Student: The target is the PTS EIIB type-3 domain-containing protein from Microbacterium sp.: MRILVICGAGASSTFVAQRLRSAAAASGVHVEVAAGTEDTLAGITEPVDIVLVGPHLESEFQRIRTVASAHESIAVLLPPDAFEDRDGSRILQLATAARAASVTE

The starting binder is a nanobody, numbered sequentially: QVQLQESGGGLVQAGGSLRLSCVASGRDFSKDIMVWFRQAPGKERKFVAAILGTETLYAESVKGRFTISRDNAKNTVHLQMNSLKPEDTAVYYCHSEDLRRYPHYWGKGTQVTVSS

Folding the sequences together gives this model.
């Protein structure tokens, strides 16, 4: 499963990506996680399954979702308390559930 | 009123050390991501280091030389810079991120100059 995490400017997407990798390793789930910005999403050249969107980008979420759909990626808005998830298990569960919902078979 | 104020910059010889501080005021920053960026003349701001709780991140160019830390009781974040190189010369900015809110806060910067 390929995941792109985007939060506005700064380091926040990198912290979320690091937690996702740790949770996946602890659960034996294979994920490839990248951290970036909206510009990263616009410039994707490889397939991305899930785009996790930081909660502070809620007002931009529909636009981000439209861009993600153009790349056949599913956008998920993270809950307001996303970075309180220290071990990343809740965030991983959100990504896994979104991927499962998109696979109708 | 939120303010971030950096201090501890200056002129130092290559191989030397400096300790930067950033004092945050106006609210509780204990749940924020606190970040150091730097900007060399004519270049874009670049990420240096970040801390969230006890988790830390470093740019590859500073790993092993710089250490970020925080003192939540004083709303202060520090950057210990060791083994300084001339390429570390820049204005260093303190930055805070709250993922639940959308204006970010920036300090005014402190100059670090490393002479060879």
């Amino acid at each position: 499963m390929r995941i792109l995490v985007i939060c506005g400017a700064g380091a926040s997407s990198t912290f979320v990506a690091q937690r996702l990798r740790s949770a996946a390793a602890a659960s034996g789930v294979h994920v490839e996680v990248a951290a970036g910005t909206e510009d990263t999403l616009a410039g994707i050249t490889e397939p991305v399954d899930i785009v996790l969107v930081g909660p502070h980008l809620e007002s931009e979420f529909q636009r981000i979702r439209t861009v993600a759909s153009a790349h056949e990626s599913i956008a998920v808005l993270l809950p307001p308390d996303a970075f309180e998830d220290r071990d990343g298990s809740r965030i991983l569960q959100l990504a896994t559930a979104a991927r499962a919902a998109s696979v109708t078979e | 009123q939120v303010q971030l104020q950096e201090s501890g910059g200056g002129l130092v010889q290559a191989g030397g050390s400096l300790r930067l501080s950033c004092v945050a005021s106006g609210r509780d920053f204990s749940k924020d991501i606190m970040v150091w960026f730097r900007q060399a003349p004519g270049k874009e701001r670049k990420f240096v280091a970040a801390i969230l709780g006890t988790e830390t991140l470093y740019a590859e160019s500073v790993k092993g030389r710089f250490t970020i830390s925080r003192d939540n009781a004083k709303n202060t974040v520090h950057l210990q810079m060791n083994s300084l190189k001339p390429e570390d010369t820049a204005v260093y900015y303190c930055h805070s991120e709250d993922l639940r809110r959308y204006p970010h806060y920036w300090g005014k910067g402190t100059q670090v100059t490393v002479s060879s």

Tutor: All structures and binding outcomes here are computed, not measured.

Student: The first trial combines G53R, L57T and P103G. The binder's Leu57, in CDR2, rests on the target's Thr14 and Phe15, while Gly53 and Pro103 make no lasting contact. Is the variant predicted to bind more strongly or more weakly than the start?

Tutor: More strongly, so it becomes the current lead. Thr57 keeps those contacts, reaches the target's Gln18 and hydrogen-bonds to Thr14. Arg53 lies against the target's Arg86 despite their like charges, and Gly103 stays clear. The binder's Glu97 and Leu99 lose some hydrogen bonds. Threonine's hydroxyl plausibly helps, but the three mutations share the credit.

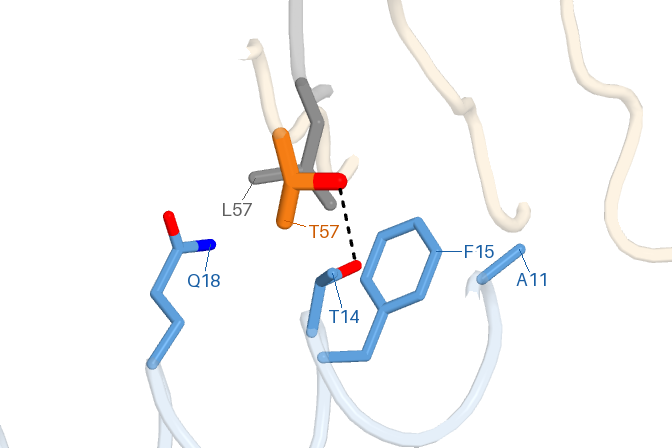
L57T beside the target's Ala11, Thr14, Phe15 and Gln18, with the old side chain gray, the new one orange and target residues blue. Throughout, dashed lines are the polar contacts of just the one model drawn; a bond that most other predictions lack is treated as absent in the text.

Student: Next come R53D, E55S and Y102H. Arg53 touches the target's Arg86, and Tyr102 its His56. Glu55 contacts Phe15 and Gln18 and forms a salt bridge with Arg19. Do these mutations make the binder stickier?

Tutor: No, it is predicted to be far less sticky, with no reliable bound arrangement. Serine cannot form the salt bridge, which is one possible cause.

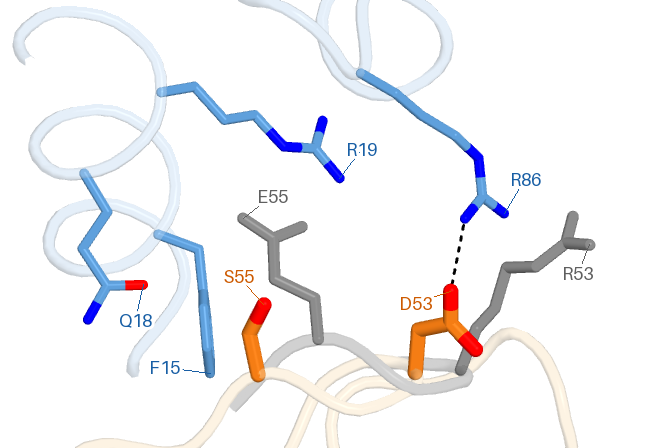
E55S and R53D with the target's Phe15, Gln18, Arg19 and Arg86.

Student: The binder's Val35 sits against the target's Ala11, and Thr56 hydrogen-bonds through its backbone to Gln18. What happens to binding with V35A and T56H?

Tutor: Predicted binding goes up, and both mutations join the current lead. The binder's new His56 keeps the backbone bond. Ala35 only grazes Ala11, which now meets the framework residue Phe37. A smaller side chain may let the surfaces settle closer, though neither mutation is tested alone.

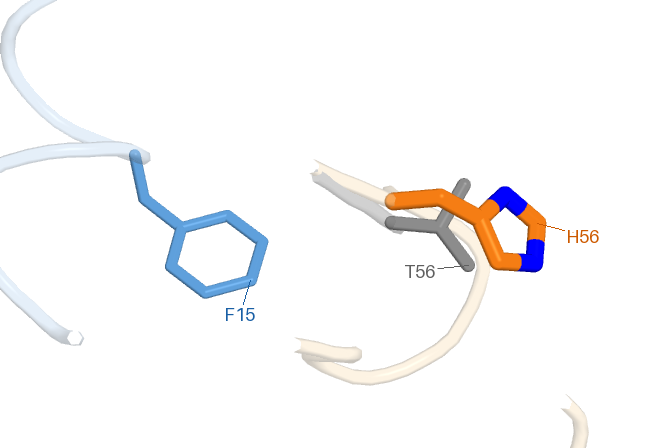
T56H near the target's Phe15.

Student: Ile33, in CDR1, lies against the target's Ser12 and Phe15, and Arg53 against Arg86. Is the I33T, R53T variant an improvement on the current lead?

Tutor: No, it is a predicted step backward. Thr33 touches Ala11 and hydrogen-bonds to Ser12 but leaves Phe15. Thr53 hardly reaches Arg86, and the backbone bond to Gln18 goes. Perhaps a polar contact cannot make up for lost hydrophobic cover on Phe15.

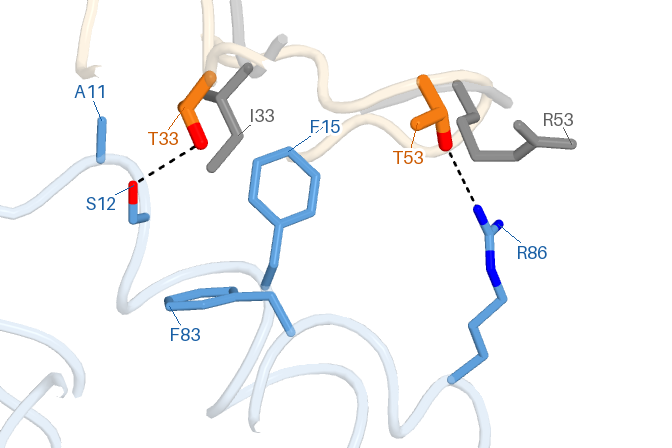
I33T and R53T with the target's Ala11, Ser12, Phe15 and Arg86.

Student: Now E55F and L99P. Glu55 touches the target's Phe15 and pairs with Arg19, while Leu99, in CDR3, touches Phe83. Is this a weaker or stronger partner?

Tutor: Much weaker, the predictions say. Phe55 still meets Phe15 and Pro99 still meets Phe83, but the salt bridge is gone, as is Arg53's contact with Arg86. The missing charge may explain it, and proline could also distort CDR3.

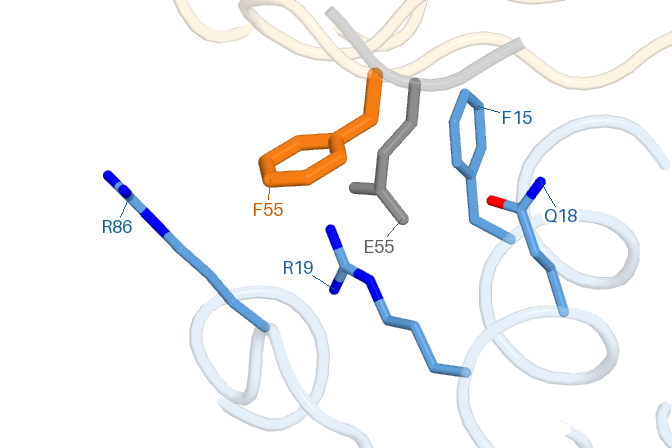
E55F with the target's Phe15, Gln18, Arg19 and Arg86.

Student: Thr57 hydrogen-bonds to the target's Thr14 and nestles against Thr14, Phe15 and Gln18. Tell me whether T57I leaves binding better or worse.

Tutor: Far worse, as modelled. Isoleucine touches the same three residues but has no hydroxyl to offer Thr14, and the neighbouring backbone bond to Gln18 disappears. As a lone mutation, this suggests the site wants a small hydrogen-bonding side chain.

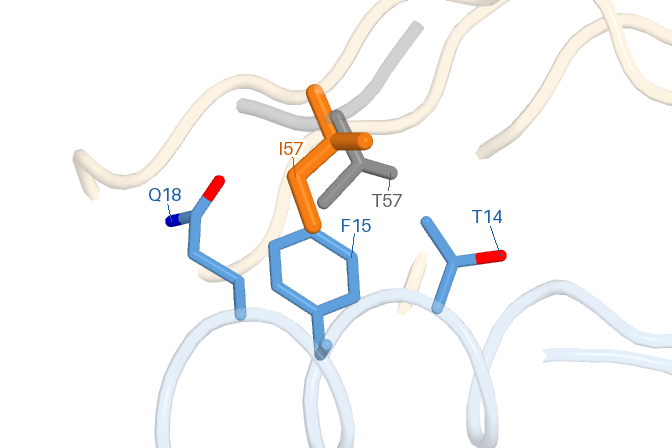
T57I against the target's Thr14, Phe15 and Gln18.

Student: E55M replaces the partner of the target's Arg19, and H104M a CDR3 residue that brushes its Ala9 and His56. Which describes this variant, a stronger binder or a weaker one?

Tutor: A much weaker one, by prediction. Met55 keeps the Phe15 contact and Met104 meets Gly8, but the salt bridge and the Arg86 contact vanish. Methionine has roughly glutamate's reach without its charge, which again points toward the charge.

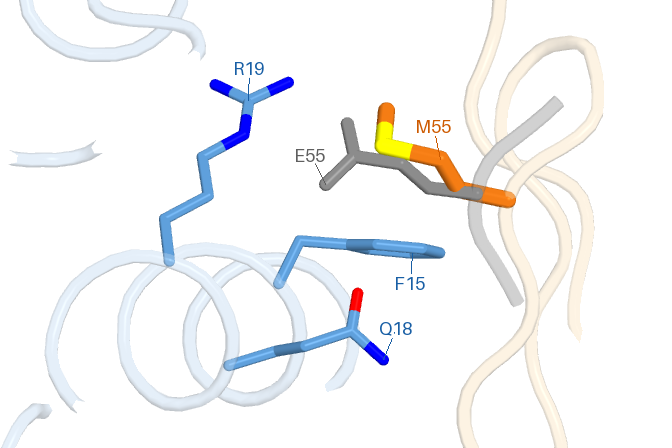
E55M with the target's Phe15, Gln18 and Arg19.

Student: Does I33Y, at the residue touching the target's Ser12 and Phe15, make the binder stickier?

Tutor: No, far less sticky in the model. Tyr33 keeps both contacts and adds Ala11, so the contacts alone don't explain it. The ring may be too bulky to sit comfortably here.

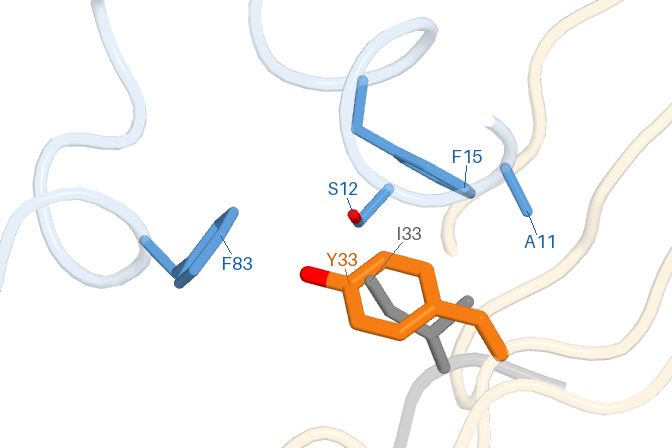
I33Y with the target's Ala11, Ser12, Phe15 and Phe83.

Student: Leu52, in CDR2, leans on the target's Phe15. What happens to binding with L52M?

Tutor: It is expected to stay put, and the lead keeps leucine. Met52 touches Phe83 as well as Phe15. One flexible hydrophobic side chain seems to serve about as well as the other.

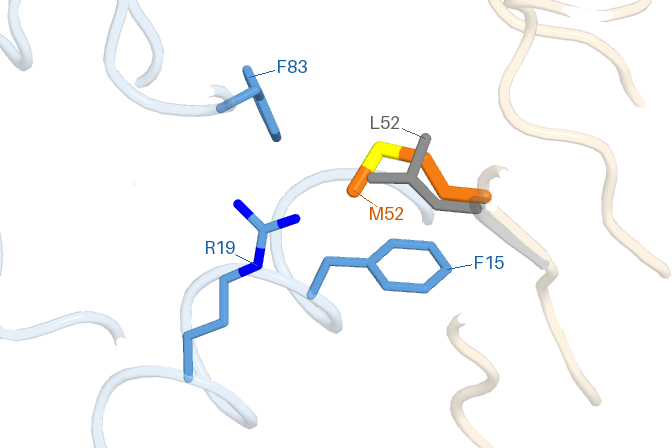
L52M with the target's Phe15, Arg19 and Phe83.

Student: Next are I51F, E55M and H95W. Ile51 skims the target's Phe15, Glu55 pairs with Arg19, and His95 skims Ala9 and Ala11. Is this an improvement?

Tutor: No, a large predicted step backward, and no dependable complex emerges. Removing the negative charge while adding two bulky rings offers several possible causes.

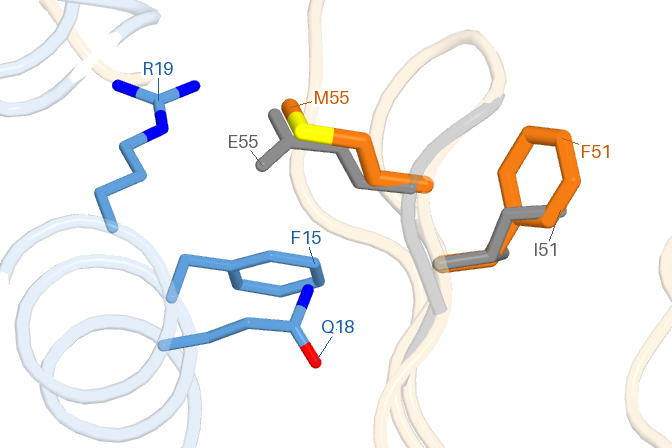
E55M and I51F, overlaid on the earlier design's pose, with the target's Phe15, Gln18 and Arg19.

Student: Leu52 touches the target's Phe15, and Leu99 its Phe83. Is the L52Y, L99Y variant a weaker or stronger partner?

Tutor: Apparently neither, in the predictions, so the lead stands. Both tyrosines keep those contacts, and Tyr52 and Ile33 also reach Phe83. There seems to be room for rings here. Arg53 leaves Arg86, which suggests that contact is dispensable.

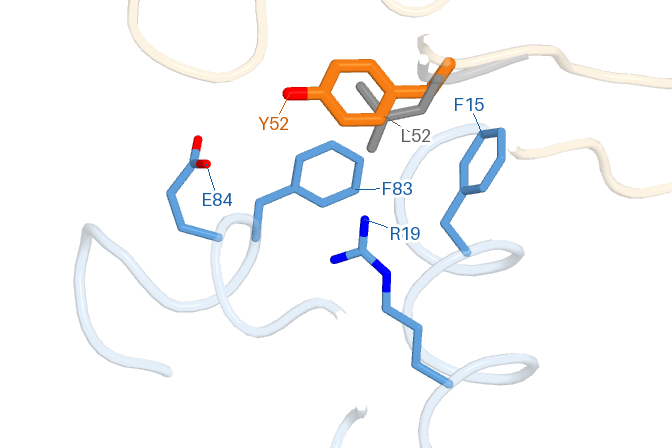
L52Y with the target's Phe15, Arg19, Phe83 and Glu84.

Student: The binder's Ala50 also touches the target's Phe15. Tell me whether A50I leaves binding better or worse.

Tutor: Far worse, as computed. Ile50 contacts Ala11, Thr14 and Phe15, but the framework's Phe37 loses the target's Ala9, and Phe47 loses Ala11. The larger side chain probably wedges the target's helix away from the framework.

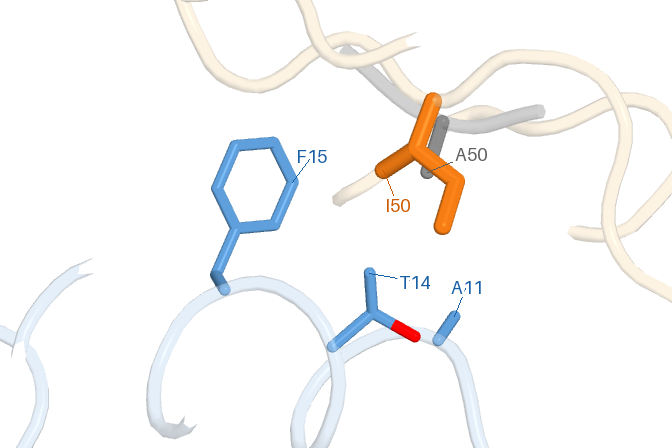
A50I against the target's Ala11, Thr14 and Phe15.

Student: Now H56S, T57N and H95I. The binder's His56 backbone bonds to the target's Gln18, Thr57 bonds to Thr14, and His95 lightly touches Ala9 and Ala11. Stronger binder or weaker?

Tutor: Weaker, by prediction. Asn57 hydrogen-bonds to both the side chain and backbone of Thr14, but neither it nor Ser56 holds Gln18. Ile95 only brushes Ala9. Bonding to Thr14 is apparently not enough, and losing Gln18 may be part of the cost.

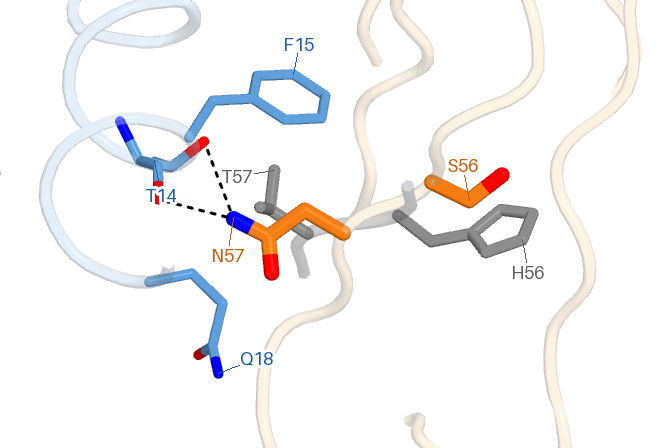
T57N and H56S with the target's Thr14, Phe15 and Gln18.

Student: Ala35 just grazes the target's Ala11. Does A35S make the binder stickier?

Tutor: No, it is predicted to be about equally sticky, and alanine stays. Ser35 makes the same faint contact, so either small residue seems to fit.

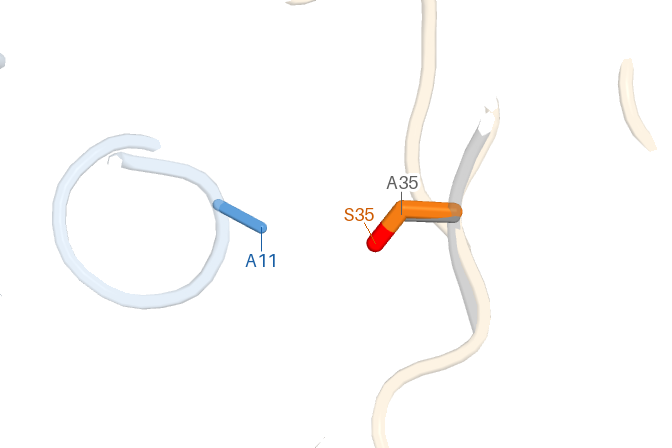
A35S near the target's Ala11.

Student: What happens with E55Y and T57V, where Glu55 pairs with the target's Arg19 and Thr57 bonds to its Thr14?

Tutor: Predicted binding falls sharply, and the model finds no trustworthy placement. Valine mimics threonine's shape without the hydroxyl, and tyrosine is uncharged, so the likely cause is losing both polar anchors.

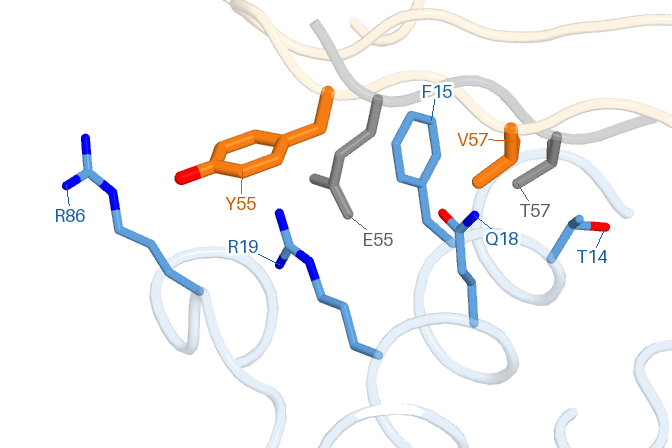
T57V and E55Y with the target's Thr14, Phe15, Gln18 and Arg19.

Student: Consider L52W, T57L and Y102F. Leu52 touches the target's Phe15, Thr57 bonds to Thr14, and Tyr102 lies on its Pro55 and His56. Is this an improvement?

Tutor: No, a large step backward in the predictions. Trp52 spans Phe15, Phe83 and Arg86, and Phe102 keeps tyrosine's contacts. Leu57 stays in place without the hydrogen bond, and the framework loses contacts with Ala9 and Ala11. Given T57I, position 57 is a suspect, though tryptophan's bulk may contribute.

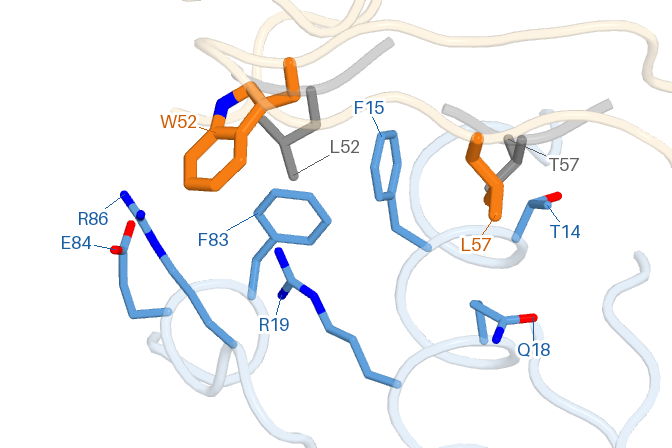
T57L and L52W with the target's Thr14, Phe15, Gln18, Phe83 and Arg86.

Student: Y102G removes the CDR3 ring that lies on the target's Pro55 and His56. Is this a weaker or stronger partner?

Tutor: Stronger, the predictions indicate, and it becomes the current lead. Gly102 scarcely touches the target's His56, but the backbone of Leu99 now hydrogen-bonds to that histidine. Less bulk and more flexibility may let the loop seat better.

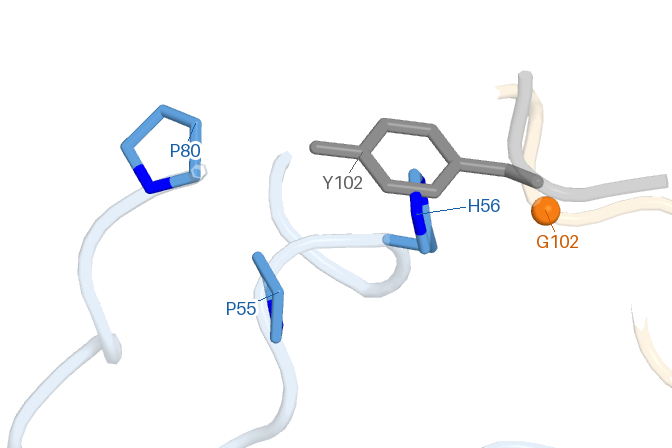
Y102G with the target's Pro55, His56 and Pro80.

Student: Which design is best overall?

Tutor: This one, carrying V35A, G53R, T56H, L57T, Y102G and P103G. It has a confidently modelled interface and is predicted to bind far better than the start: QVQLQESGGGLVQAGGSLRLSCVASGRDFSKDIMAWFRQAPGKERKFVAAILRTEHTYAESVKGRFTISRDNAKNTVHLQMNSLKPEDTAVYYCHSEDLRRGGHYWGKGTQVTVSS

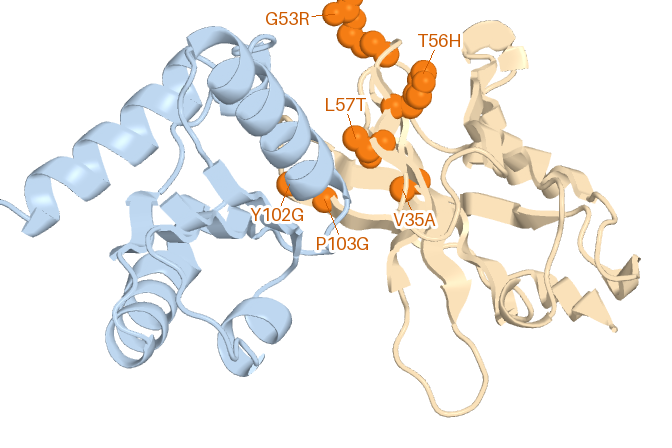
The final complex, with the target pale blue, the binder pale orange and side chains that differ from the start as orange spheres.

Student: What does this target want from a binder?

Tutor: The predictions favor a snug hydrophobic surround for the target's Phe15, from the binder's Ile33, Ala50 and Leu52, with Phe37 and Phe47 against the stretch from Ala9 to Thr14. Position 33 does best with a medium aliphatic side chain, and 50 and 35 with small ones. Position 52 accepts methionine, and 52 and 99 together accept tyrosine near the target's Phe83.

They also favor polar anchors: Thr57 bonding to the target's Thr14, the backbone at 56 to Gln18, and Glu55 pairing with Arg19. Every variant lacking Glu55 fares far worse, although each carries other mutations too. In CDR3, Glu97 bonds to Ser12, and glycine at 102 is preferred to tyrosine, with Leu99's backbone bonding to the target's His56.

Avoid removing the charge at 55, putting a hydrophobic residue at 57, or adding bulk at 33 or 50, since touching more of this target does not by itself improve predicted binding.